The binder covers a mostly helical surface of the HigA family addiction module antidote protein from Pseudomonadota, where aromatic and other nonpolar side chains lie among charged and polar ones. It is a minibinder of 70 residues that meets this surface with its first and third helices. All structures and outcomes here are computed, so each change in binding is a prediction and not a measurement.

Target sequence: MVTTAWHQLSATQGTPPGVPPRAPWHPGHFLNRNYLAPMGLSQTNAARLLGVSRRRLHELVRGQRSMTPDTAIRCALVFRSDATFWLALQAAWDNFQAWKLLRSRPGHAPGIR

Starting binder: QSQAELYEEYVNLLDKAIKKLMKEVKKGAAAGKAYLKKLRKSLKKITSSKRLQNFVTGSAEVVYKRMVAQ

The two are predicted to dock like this:
Amino acid sequence: MVTTAWHQLSATQGTPPGVPPRAPWHPGHFLNRNYLAPMGLSQTNAARLLGVSRRRLHELVRGQRSMTPDTAIRCALVFRSDATFWLALQAAWDNFQAWKLLRSRPGHAPGIR
Amino acid sequence: QSQAELYEEYVNLLDKAIKKLMKEVKKGAAAGKAYLKKLRKSLKKITSSKRLQNFVTGSAEVVYKRMVAQ
């Protein structure tokens, strides 16, 4: 059974390279906390500035939608941030969520070995 | 240094800068602007990464401009 060996490995070694050791910020949460809220921007006005729908921005800020390259570039243009930074946040989030899911599946070891 | 650890550094530095900027702008626009100048200088002492320096200062400047335009 692969599950036993995997659980022993996971319990003693921490996260694989490229997976954050602690739950990272979703990029939408980070956008809201460090840009939108401090700027006093409503989601309606922020969506207008970014050129995206209010629903798209709302889902992003709630962590329910991915930071795509398109949205990352829009954030970089509007907030003078780095599009690569936004994508790195998304990758860290995705890696953490995937690792968490793989660890939690009964009878199925994560893909290490 | 892994990618995950690097981005954590970026997040922490920007979060601290935004919190301080908010406090300074409450005192007035001039205090906020003075903080931005100090932030640029302090970042050069903390890290040699131009990418990190530009990320933190650029974001703080955009947030500042929106705060004072209100």

At the start, binder helix 1 lies against target residues including F30, Y35, P38 and F85, while helix 3 reaches from the target's D82 to its L41. Each mutant is made from the incumbent, the best design so far, and compared with it.

V62->T, in helix 3, leaves predicted binding about the same. The valine touches target M39, F79 and R80, whereas threonine, similar in shape but with a hydroxyl in place of a methyl, keeps only F79. The other contacts appear to add little, and the starting design remains the incumbent.

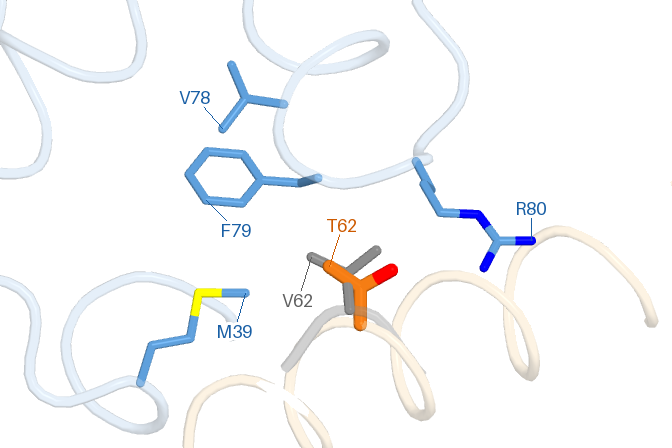
V62->T beside target M39, V78, F79 and R80, with the old side chain in gray, the new one in orange and target residues in blue. Only one of the repeated predictions is pictured each time, with dashes for its possible hydrogen bonds; a bond that most other predictions lack is treated as absent in the text.

R51->Q, in helix 3, is predicted to weaken binding greatly. Arginine forms a salt bridge with target D82 and both touches and hydrogen bonds to target T84. The mutant cannot be placed reliably on the target, plausibly because the shorter, neutral glutamine cannot supply the charge pair.

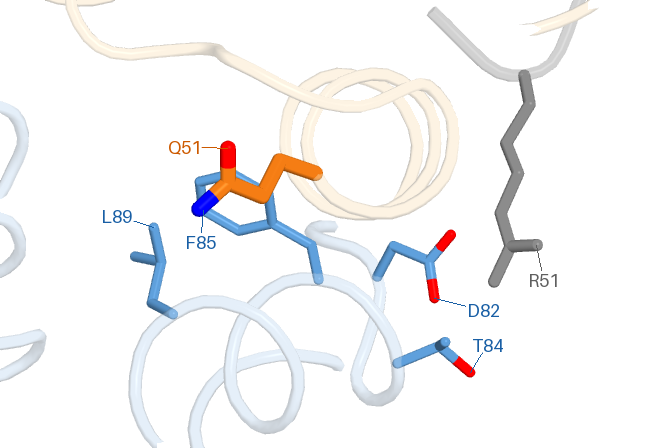
R51->Q laid onto the incumbent's pose, near target D82, T84, F85 and L89.

With R66->F, late in helix 3, the design is far less likely to bind, by the model. Arginine rests against target M39 and L41, and no dependable complex emerges for the mutant. Those nonpolar neighbours do not explain why an aromatic ring fares so poorly here.

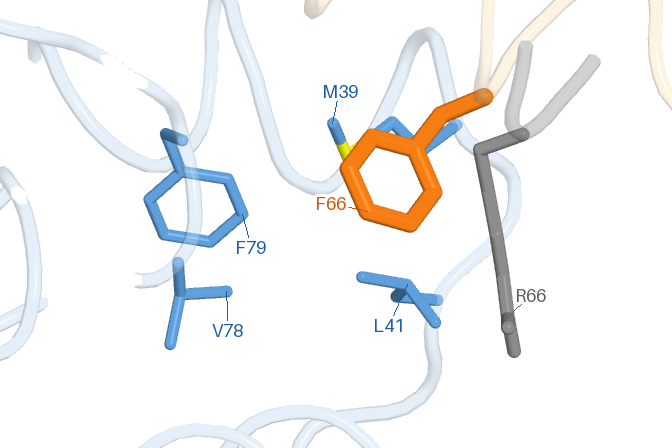
R66->F superimposed on the incumbent's pose, with target M39, L41, V78 and F79.

F55->L, in helix 3, comes out behind in the prediction. Phenylalanine lies against target S81 and F85, and leucine trades both for target D82. Elsewhere, binder V11 gains target W25, but binder R51 and V62 lose their packing against target T84 and M39, respectively. Giving up contact between aromatic rings is a likely cost, and F55 stays.

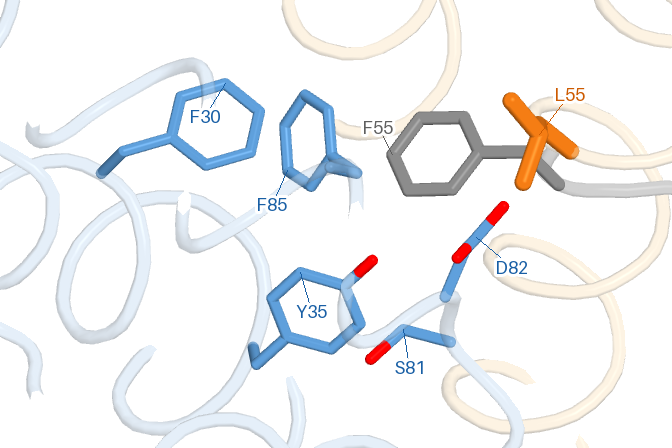
F55->L among target F30, Y35, S81, D82 and F85.

L14->P, within helix 1, is predicted to impair binding severely. Leucine sits against the rings of target F30 and Y35, and the mutant has no trustworthy bound position. Proline lacks the backbone NH needed for helical hydrogen bonding, so it probably distorts the helix as well as removing nonpolar bulk.

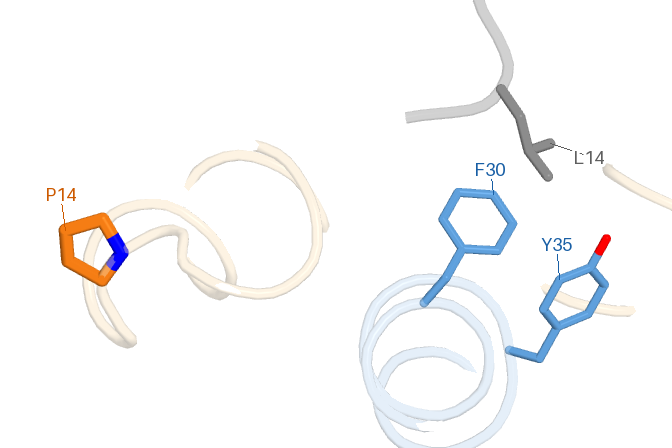
L14->P laid onto the incumbent's pose, next to target F30 and Y35.

The helix 3 mutant V63->M is predicted to bind far worse. Valine fits against target Y35 and M39, while with methionine the placement of the binder becomes uncertain. Both side chains are nonpolar, which suggests that the longer one lacks room.

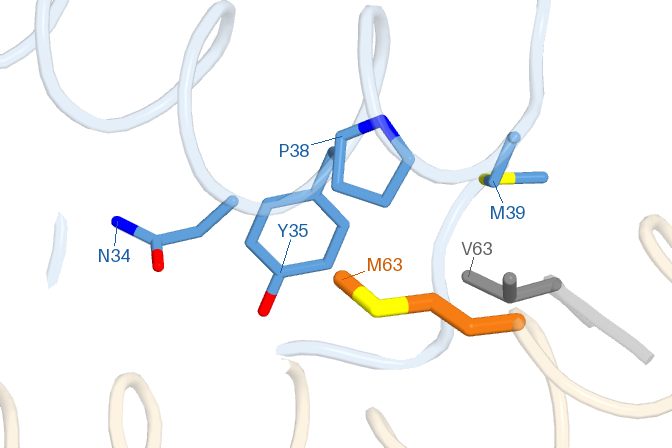
V63->M with target N34, Y35, P38 and M39.

Y10->M, in helix 1, is predicted to improve binding. Both residues contact target F85, and the difference appears next door, where binder V11 gains target W25 and L89. Replacing a rigid ring with a flexible chain may let this part of the helix settle more closely. This mutant becomes the incumbent.

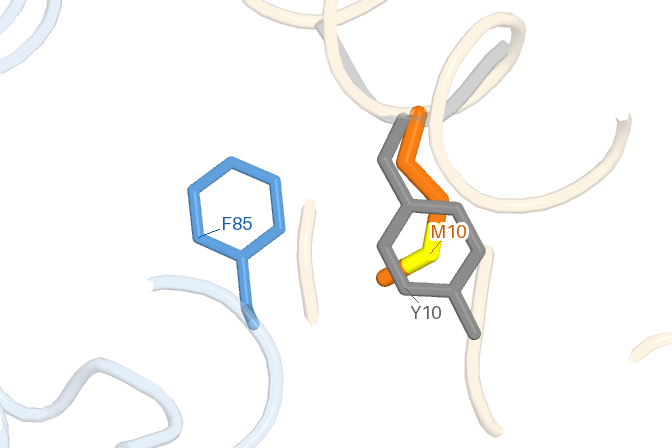
Y10->M beside target F85.

R66->F, now made alongside M10, comes out ahead in the prediction. The ring keeps arginine's contacts with target M39 and L41 and adds target L49, a nonpolar group that plausibly suits it. Yet the same mutation fared very badly with Y10, so its effect depends on a residue in another helix, perhaps through how the whole binder is seated. The incumbent now carries M10 and F66.

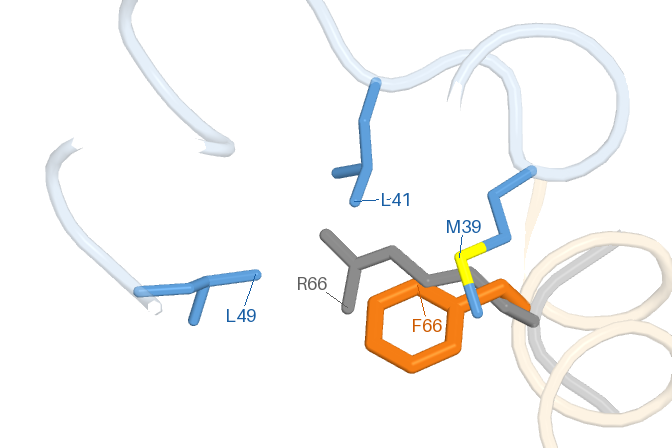
R66->F with target M39, L41 and L49.

R51->Q, repeated on this incumbent, again makes the design far less likely to bind, by the model. Arginine still provides the salt bridge to target D82 and the hydrogen bond to target T84, and without it no reliable complex is found. The same result in both backgrounds strengthens the case that this polar anchor matters.

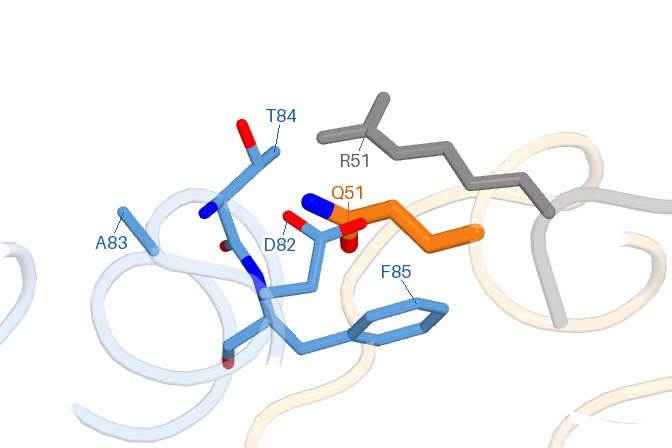
R51->Q overlaid on the incumbent's pose, near target D82, A83, T84 and F85.

F66->L is predicted to weaken binding sharply. Phenylalanine spans target M39, L41 and L49, but leucine reaches only M39. Nonpolar character alone seems insufficient, and reach may be what is missing, since even the original arginine extended to target L41. F66 is retained.

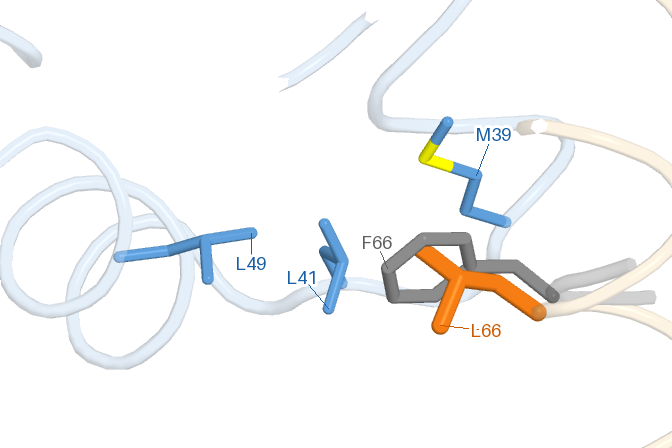
F66->L beside target M39, L41 and L49.

S59->V, in helix 3, falls far behind in the prediction. Serine touches target Y35 and hydrogen bonds to it, while valine keeps the contact without the bond. Binder L14 and V63 also lose target Y35, and binder F55 loses target S81. The branched side chain probably pushes the surfaces apart in addition to removing a hydroxyl.

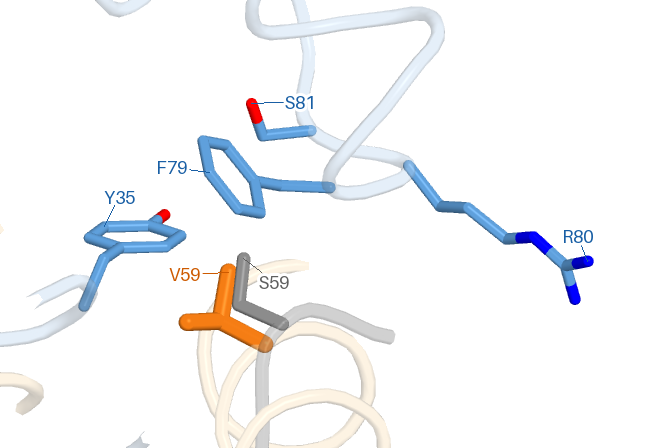
S59->V among target Y35, F79, R80 and S81.

With M67->S, near the end of helix 3, the design is predicted to bind worse. Either side chain only grazes target P38, so the contacts do not account for the result. Serine's lower preference for helices is one possible cause. M67 stays.

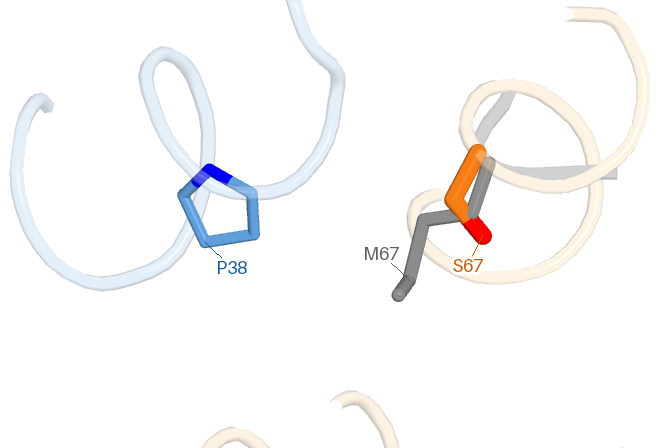
M67->S near target P38.

V11->A, in helix 1, is predicted to strengthen binding. Valine contacts target W25, F30 and L89, and alanine keeps W25 and F30 while exchanging L89 for F85. Nearby, binder N12 gains a hydrogen bond to target W25, and binder D15 gains contact with that ring and a hydrogen bond to target N34. A small residue that favors helices may let these neighbours approach their partners. A11 joins M10 and F66 in the incumbent.

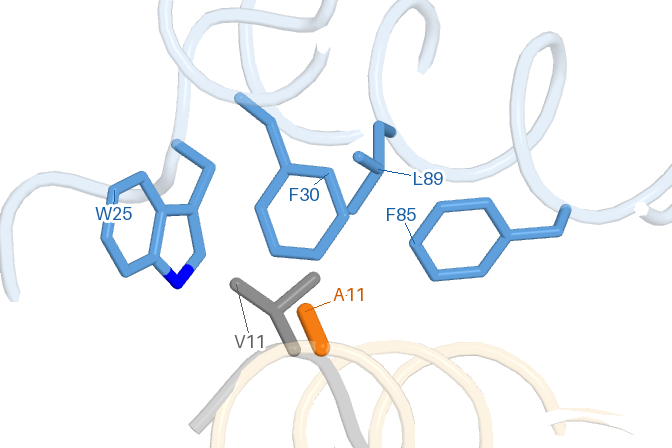
V11->A with target W25, F30, F85 and L89.

S59->Y is predicted to impair binding greatly. The serine that hydrogen bonds to target Y35 gives way to a large ring, and the model finds no convincing bound arrangement. Tyrosine has a hydroxyl too, but holds it much farther from the backbone. Together with the valine mutant, this suggests a tight site suited to a small polar residue.

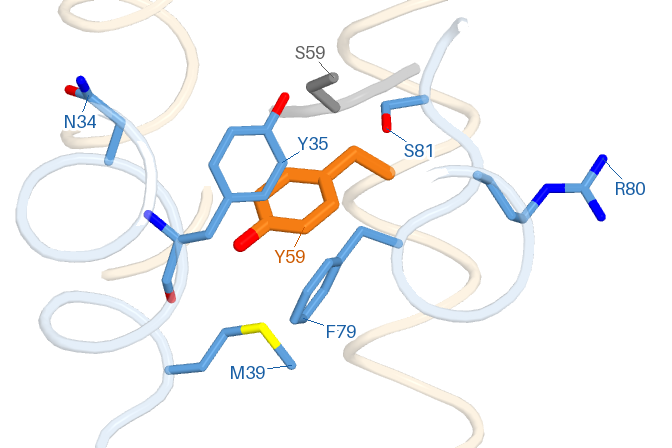
S59->Y among target N34, Y35, M39, F79, R80 and S81.

By the model, V63->F leaves the design much less likely to bind. Valine's seat against target Y35 and M39 would have to take an aromatic ring, and the mutant cannot be positioned with any certainty. As with methionine, excess bulk is the likely cause, and V63 is kept.

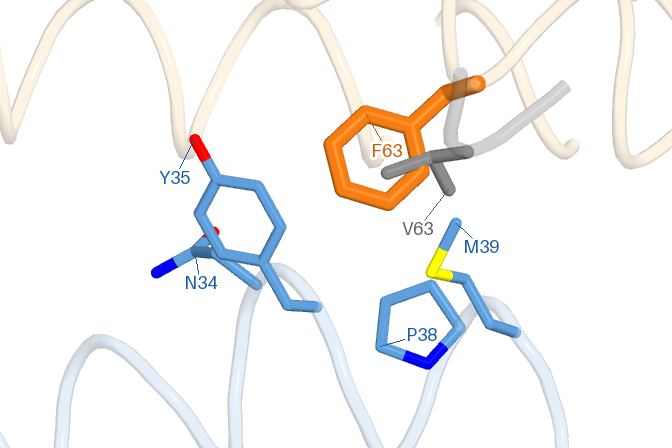
V63->F beside target N34, Y35, P38 and M39.

M22->R, in binder helix 1, comes out about level in the prediction. Arginine lies against target P38 as methionine does, presumably using the nonpolar part of its chain, and binder M67 gains contact with the same proline. The incumbent is unchanged.

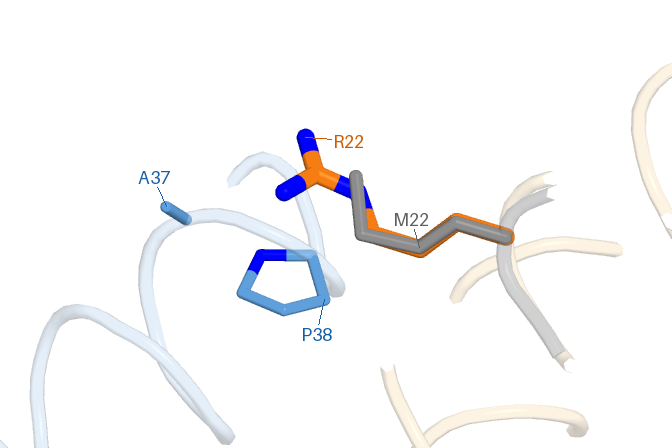
M22->R next to target A37 and P38.

The best design overall carries Y10->M, V11->A and R66->F. It is predicted to bind far better than the start, and its interface is modelled with confidence.

Final binder: QSQAELYEEMANLLDKAIKKLMKEVKKGAAAGKAYLKKLRKSLKKITSSKRLQNFVTGSAEVVYKFMVAQ

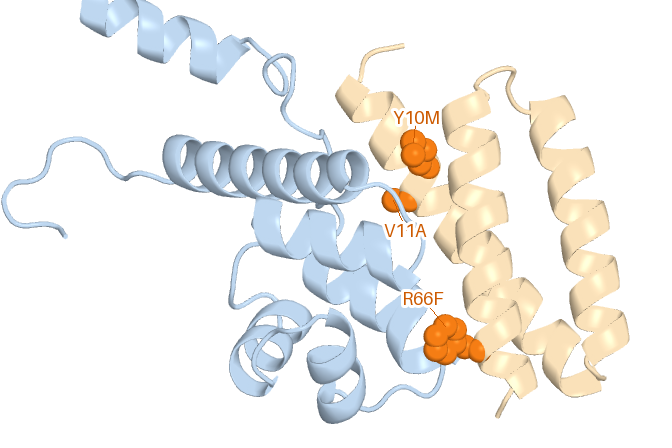
The whole final complex, with the target in pale blue, the binder in pale orange and the side chains that differ from the start as orange spheres.

Against this target, the predictions favor a close fit around the aromatic residues. On binder helix 1, that means leucine at 14 against target F30 and Y35, flexible methionine at 10 against target F85, and small alanine at 11 against target W25, F30 and F85. Beside these, binder N12 hydrogen bonds to target W25 and binder D15 pairs with target R33 and N34, although neither position is tested by a mutation.

On binder helix 3, the predictions favor arginine at 51 for the charge of target D82, an aromatic ring at 55 for target F85, serine at 59 for the hydrogen bond to target Y35, and compact valine at 63 against target Y35 and M39. Phenylalanine at 66 covers target M39 and L41, but is favored only once binder M10 is present. Methionine is preferred to serine at 67, while threonine at 62 and arginine at 22 are tolerated. The binder changes to avoid, by the model, are added bulk at 59 or 63, loss of the charge at 51, leucine in place of the rings at 55 or 66, and proline at 14.